Editing a minibinder against a fungal DUF1993 protein

The target is a DUF1993 domain-containing protein from Penicillium malachiteum.

Target sequence: MSSSLTVYDGTIVHAQGVLRTLFHLIEMAEQQPNPDALIQAKLHETMKPLKFQFFIITLLVERMLQMLAGREPVGSQDEVATYAGAKDLIQRLLTALAEVDKDTVERNGPVVTTTKLGLVELNKSGTEITTSMILPNLFFHLSTAYGILRKEGVTLVKKDYLYAFLYQDILPIQ

Starting binder: MSTIDELIAILRALMEEKGVDIDSDEDLARLADDLFDEVRANPGRYGPELRYFAEDLETFKDDAEFVRILRRYLS

Computed backbone of the complex, before any changes:
Amino acid sequence: MSSSLTVYDGTIVHAQGVLRTLFHLIEMAEQQPNPDALIQAKLHETMKPLKFQFFIITLLVERMLQMLAGREPVGSQDEVATYAGAKDLIQRLLTALAEVDKDTVERNGPVVTTTKLGLVELNKSGTEITTSMILPNLFFHLSTAYGILRKEGVTLVKKDYLYAFLYQDILPIQ
Amino acid sequence: MSTIDELIAILRALMEEKGVDIDSDEDLARLADDLFDEVRANPGRYGPELRYFAEDLETFKDDAEFVRILRRYLS
């Protein structure tokens, strides 16, 4: 019998992995020779810089917290314009995620409500929005942050991305 | 009354205040940036719905069908 994943395990726990990975990437970035230039670096001229990846990831986690647990934002988004501010906000978000009651998520997540996505109103649950929009978007921006750093010469391997997901003691690898 | 209509009213007011138009793709990119800046500068002024739209606009601003619909609403 394989493990049984709850709504909480598939959402809140993955957001923790994203934030822990992002924190690690930020630590690697600020140790580079020219970290102020690096925070402005882009994967492509038409894409947003590294600091925007910090910004949008934190906003998406706050959106998940609101959708699944009714939590209000924990800080000012101006903070993510610097490495220090981004790390401080990430720690506060990790604290907020750790405070989320698992039974609350299991109860609230499946409830279908009317919600807005872009210019449409959808009848979707928080679980559906989280798994189909918020999580994919989080992984896209985390990967973009990783890609920017890798392009700029930061020594990163696959483990730098995967470690926080594989070793959180929530989904043992068999 | 549709919550989309309320959102559009807020967007129109902000566009008028900021002198922003959406006639070009460059204008839409500026609108997305201006929305994030406005939400960031005024964290208690707007409900979460404007912040969520700014996130969604960033996601969809390169989708031609989304842009066509948005321009129709804002014209």

Every structure here is computed rather than measured, so read each effect on binding as a prediction.

1. Is the binder upgraded by lysine in place of Arg51 and glutamine in place of Phe66? Result: No, a large predicted downgrade from the baseline, our starting design. Arg51 rests on the target's Leu59, and Phe66 on its Gly118 and Leu119. The variant has no reliable placement on the target, perhaps because polar glutamine makes a poor partner for leucine.

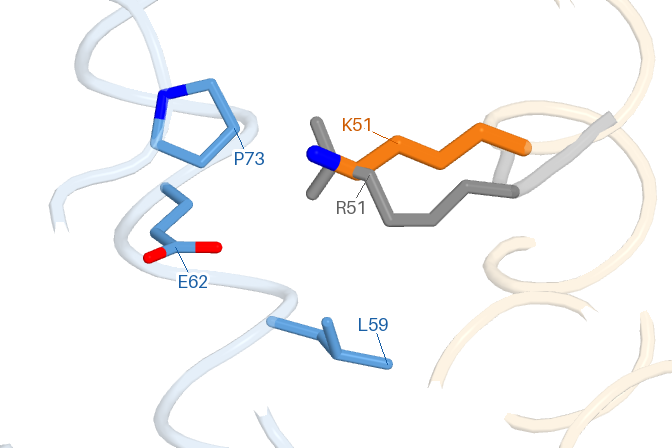
Lysine in place of Arg51, overlaid on the baseline pose near target Leu59, Glu62 and Pro73, with old side chains gray, new ones orange and target residues blue. Throughout, dashed lines are the polar contacts of just the one model drawn; the text follows the consensus of the predictions, so the two can differ.

2. Does the binder gain or lose affinity with threonine in place of Ile8 and lysine in place of Glu49? Result: It is predicted to lose a great deal. Ile8 only grazes the target's Leu119, but Glu49 forms a salt bridge with its Lys116. No dependable pose emerges, and swapping attraction for repulsion is a plausible cause.

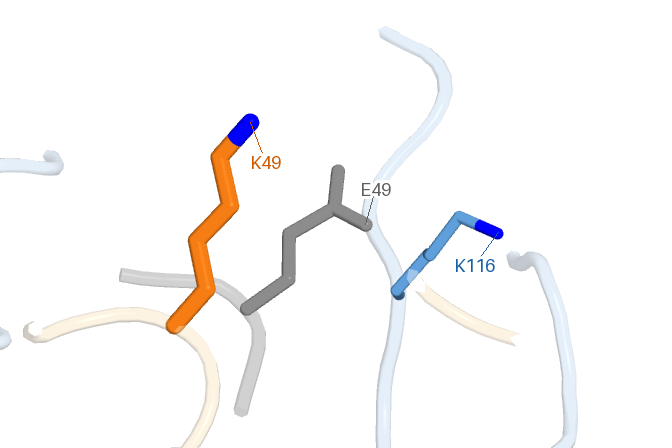
Lysine in place of Glu49, beside target Lys116.

3. How does the binder fare with glutamate in place of Asp56 and lysine in place of Glu58? Result: It probably underperforms the baseline by far, and its position becomes uncertain. Glu58 touches the target's Phe52. Asp56 pairs with the target's Arg63, lies against Leu117 and Gly118, and hydrogen-bonds to the Gly118 backbone. Glutamate keeps the charge but may be too long for that arrangement.

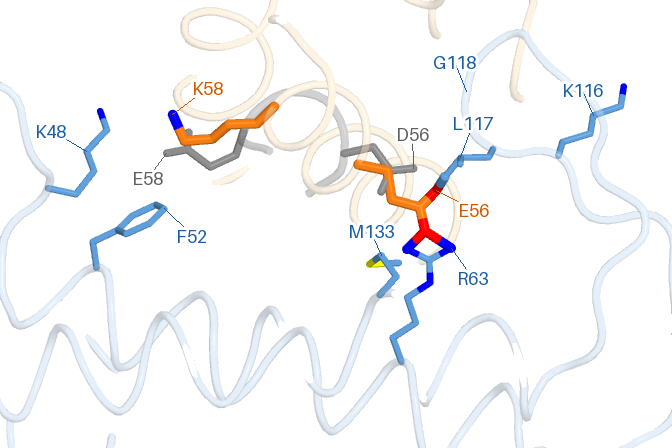
Glutamate in place of Asp56 and lysine in place of Glu58, near target Phe52, Arg63 and Gly118.

4. Would glutamine in place of Thr3 and alanine in place of Glu58 tighten or loosen the grip? Result: Loosen it, the prediction says. Thr3 touches the target's Lys116 and hydrogen-bonds to its Glu121, while alanine has less to offer its Phe52 than Glu58 does. Without a trustworthy pose, the cause stays open.

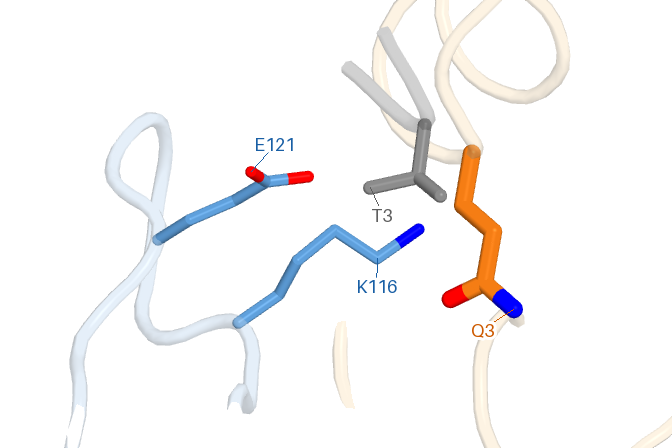
Glutamine in place of Thr3, overlaid on the baseline pose near target Lys116 and Glu121.

5. Is valine in place of Ile4, with glutamine in place of Asp56, an upgrade? Result: No, a steep predicted downgrade, with no convincing pose. Valine trims a side chain that meets the target's Lys116, Leu119 and Glu121. Glutamine cannot form a salt bridge with the target's Arg63 and, like glutamate, may overshoot the space aspartate fills.

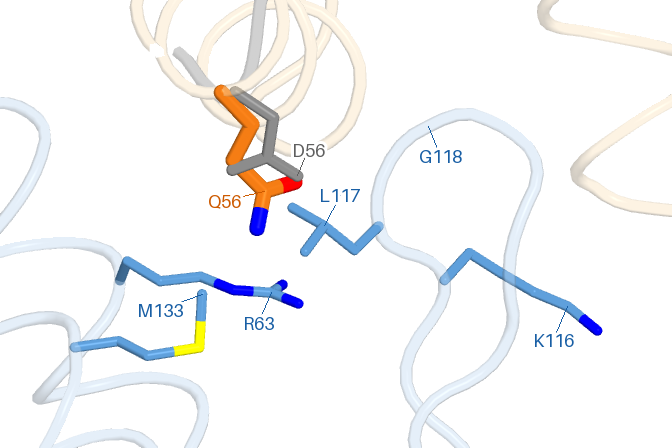
Glutamine in place of Asp56, near target Arg63, Leu117 and Gly118.

6. Does affinity rise or fall with tyrosine in place of Ile4 and serine in place of Phe66? Result: Predicted affinity falls sharply, and the binder finds no clear seat. Both original residues contact the target's Leu119. Tyrosine may crowd it on one side while serine leaves it bare on another.

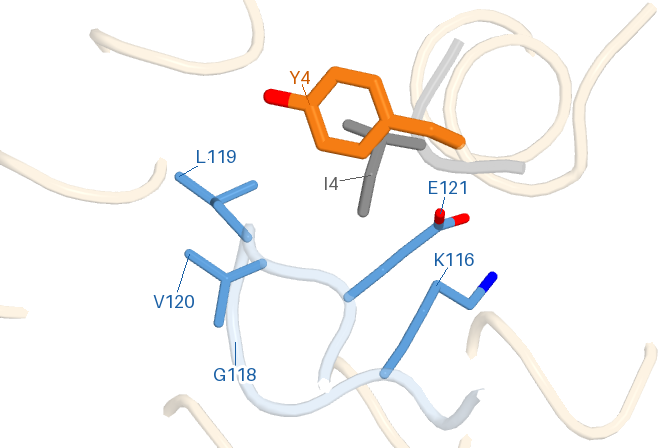
Tyrosine in place of Ile4, overlaid on the baseline pose near target Lys116, Leu119 and Glu121.

7. How do proline in place of Phe36 and valine in place of Phe60 affect the binder? Result: It probably falls far short of the baseline. Phe36 covers the target's Phe52, Phe55, Ile56 and Leu59, and Phe60 meets its Leu117 and Gly118. Losing both rings and putting proline inside a helix could explain why no reliable pose remains.

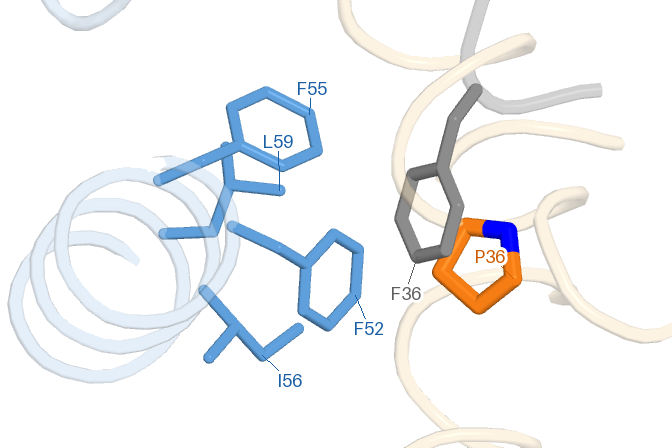
Proline in place of Phe36, overlaid on the baseline pose near target Phe52, Phe55, Ile56 and Leu59.

8. Would glutamine in place of Ile8 and aspartate in place of Arg40 tighten the grip? Result: They are predicted to loosen it, leaving the pose in doubt. Arg40 lies against the target's Gln77 and Asp78, so aspartate could bring like charges together. Losing hydrophobic Ile8 might also unsettle the binder's first helix.

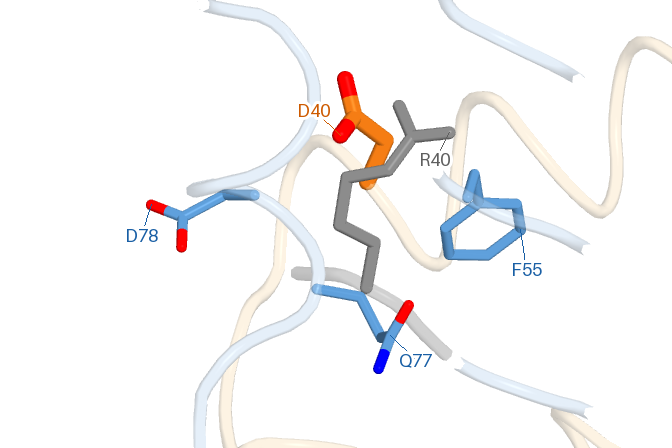
Aspartate in place of Arg40, near target Phe55, Gln77 and Asp78.

9. Is leucine in place of Arg51, with proline in place of Glu55, an upgrade? Result: No, a major predicted downgrade. Both original residues touch the target's Leu59, and Glu55 also pairs with its Arg63. The variant cannot be placed with confidence, possibly because proline distorts the third helix, which supplies much of the interface.

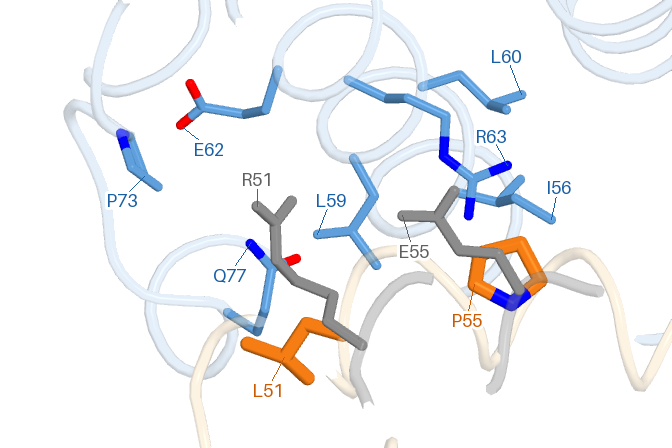
Proline in place of Glu55 and leucine in place of Arg51, near target Leu59 and Arg63.

10. Is affinity gained or lost with histidine in place of Phe36 and histidine in place of Leu70? Result: Neither, by prediction, so the baseline stays. His36 keeps the target's Phe52 and Phe55 but lets go of Ile56 and Leu59. His70 still touches the target's Leu119 and adds a hydrogen bond to its backbone. These changes may roughly cancel.

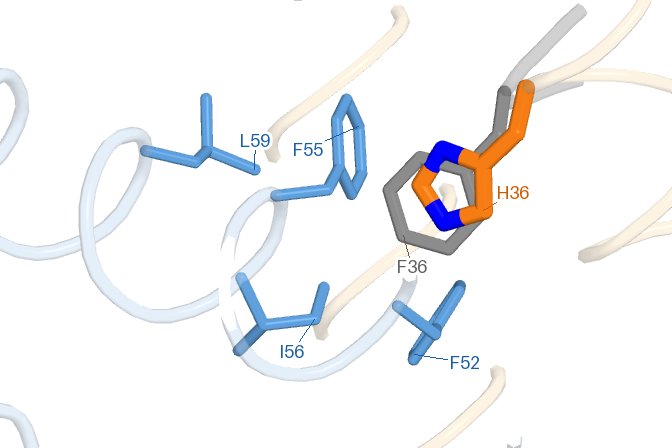
Histidine in place of Phe36, near target Phe52, Phe55, Ile56 and Leu59.

11. How does the binder do with arginine in place of Thr3 and serine in place of Glu49? Result: It probably underperforms the baseline. Arg3 gives up the hydrogen bond to the target's Glu121 and puts positive charge beside its Lys116, while Ser49 abandons the salt bridge to that lysine. Both edits look electrostatically costly.

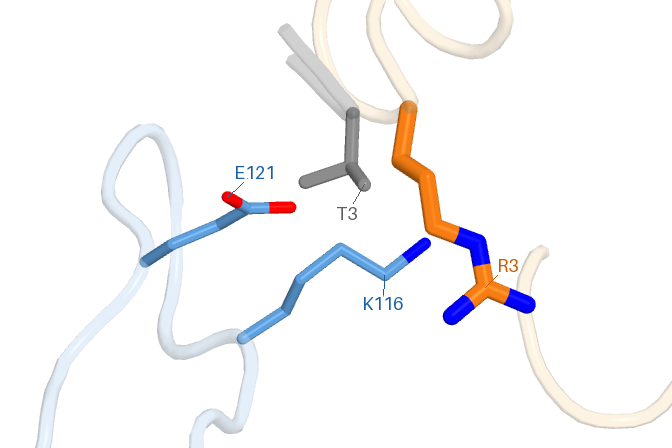
Arginine in place of Thr3, near target Lys116 and Glu121.

12. Would phenylalanine in place of Tyr52 and proline in place of Ile69 tighten or loosen the grip? Result: Likely neither, and the baseline stands. Without the hydroxyl, the binder's Phe52 loses the hydrogen bond to the target's Gln66 but lies against Leu59, Arg63 and Gln66. Pro69 only brushes the target's Leu119, where isoleucine sits firmly. The pose also shifts, perhaps compensating.

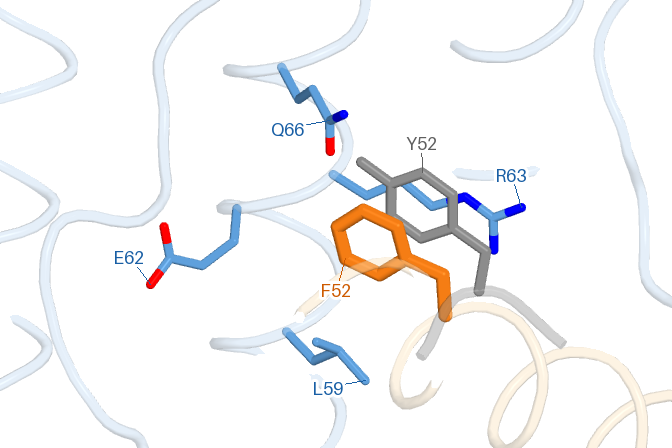
Phenylalanine in place of Tyr52, near target Leu59, Arg63 and Gln66.

13. Is histidine in place of Arg51, with tyrosine in place of Leu70, an upgrade? Result: No, a predicted downgrade. Rings replace the flexible side chains that meet the target's Leu59 and Leu119. They may fit poorly, but the pose is too uncertain to tell.

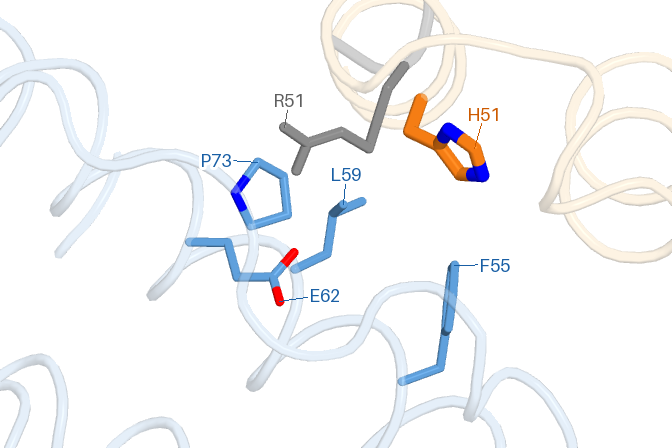
Histidine in place of Arg51, near target Phe55, Leu59 and Glu62.

14. Does the binder gain or lose affinity with phenylalanine in place of Arg40 and leucine in place of Ile69? Result: It gains substantially in the prediction, and both edits join the baseline. Where Arg40 meets the target's polar Gln77 and Asp78, Phe40 settles against its Lys51, Phe52, Phe55 and Ala81. Leu69 keeps contact with the target's Leu119, and the binder's Asp37 gains a salt bridge to target Lys48. Burying a ring among aromatic neighbors is the likeliest explanation, though the edits come together.

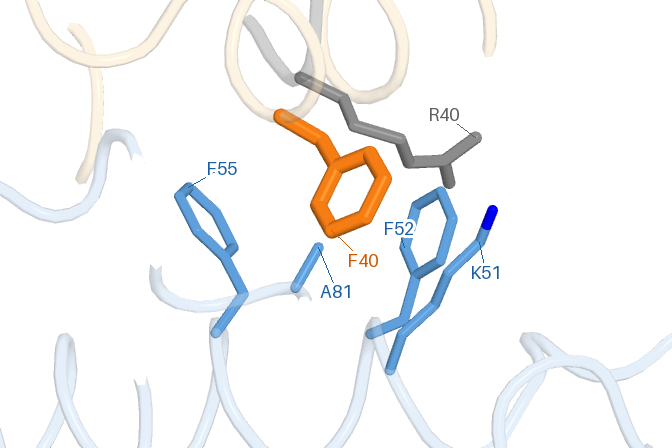
Phenylalanine in place of Arg40, with the old binder overlaid on the new pose, near target Lys51, Phe52, Phe55 and Ala81.

15. How do leucine in place of Phe40 and glutamine in place of Glu49 compare with this baseline? Result: They probably underperform it badly. Leu40 keeps only the target's Phe55, suggesting that a smaller hydrophobe cannot span the patch. Gln49 loses the salt bridge to the target's Lys116 and just skims its Gln66.

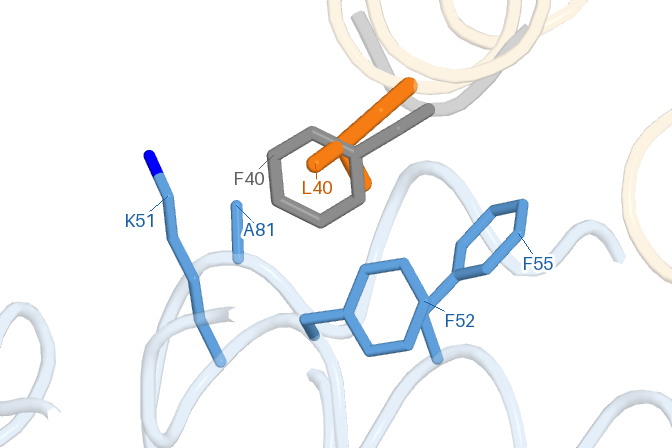
Leucine in place of Phe40, near target Lys51, Phe52, Phe55 and Ala81.

16. Would histidine in place of Phe53 and leucine in place of Phe66 tighten or loosen the grip? Result: Loosen it, as modeled. His53 touches the target's Lys116 and hydrogen-bonds to its Gly118 backbone, while Leu66 hardly reaches its Val120. Both original rings contact the target's Leu119 and neither replacement does, a loss the new bond apparently cannot repay.

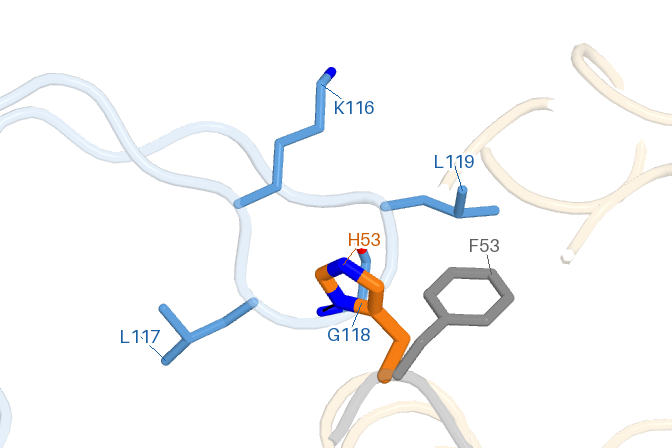
Histidine in place of Phe53, near target Lys116, Gly118 and Leu119.

17. Is phenylalanine in place of Leu35, with histidine in place of Glu55, an upgrade? Result: Yes, a predicted upgrade, and both edits carry forward. In the baseline, Glu55 touches the target's Ile56 and hydrogen-bonds to its Asn137. His55 drops that bond but lies against both Ile56 and Leu60, nonpolar neighbors that may prefer a ring to a carboxylate. Position 35 has no lasting target contact either way, so any contribution is probably indirect.

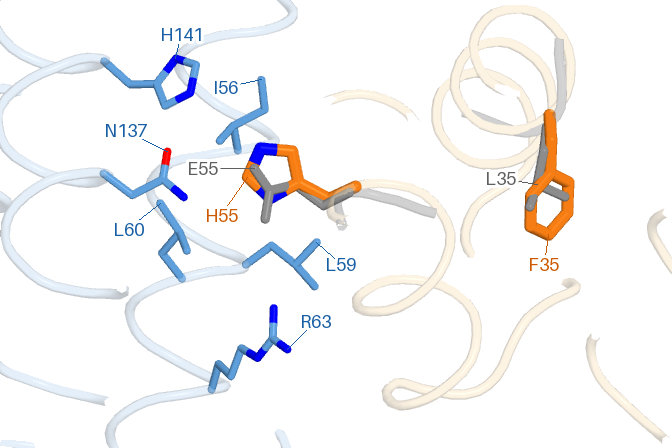
Histidine in place of Glu55 and phenylalanine in place of Leu35, with target Ile56, Leu60 and Asn137.

18. Does affinity rise or fall with leucine in place of Arg51 and arginine in place of Tyr52? Result: Predicted affinity falls steeply. Leu51 still touches the target's Leu59 and Gln77 but loses the hydrogen bond to Gln77. Arg52 forfeits tyrosine's hydrogen bonds to the target's Gln66 and Arg63 backbone, and probably suffers repulsion from Arg63.

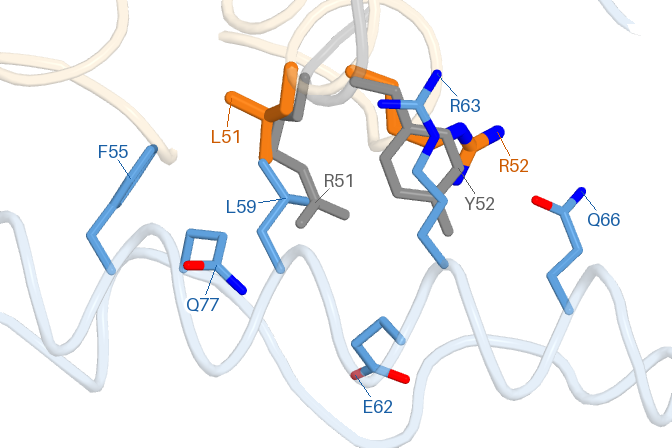
Arginine in place of Tyr52 and leucine in place of Arg51, near target Leu59, Arg63, Gln66 and Gln77.

The best design comes from step 17. It carries Phe35, Phe40, His55 and Leu69, has a confidently modeled interface, and is predicted to bind far better than the start.

Final binder: MSTIDELIAILRALMEEKGVDIDSDEDLARLADDFFDEVFANPGRYGPELRYFAHDLETFKDDAEFVRLLRRYLS

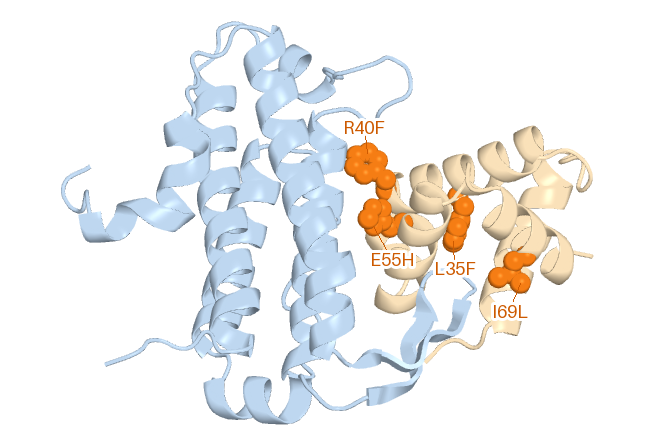
The final complex, with the target pale blue, the binder pale orange and side chains that differ from the start as orange spheres.

So what does this target want? Edits come in pairs, so single-position lessons are inferences, but the predictions favor covering two hydrophobic areas. On the helical face around target Phe52, Phe55, Ile56 and Leu60, they favor rings from the binder: Phe36, Phe40 and His55. Around target Leu119, they favor a nonpolar cluster of binder Ile4, Phe53, Phe66, Leu69 and Leu70, with Phe60 on neighboring target Leu117.

Among polar contacts, the predictions favor the binder's short, acidic Asp56 for target Arg63 and Gly118, Arg51 for target Gln77, and an aromatic residue at 52 near target Gln66. They also favor keeping binder Glu49, and the final design offers Asp33 and Asp37 to target Lys48. They disfavor positive charge beside target Lys116 or Arg63, smaller side chains at binder positions 40 and 66, and proline at 36 or 55, although proline at 69 appears tolerated.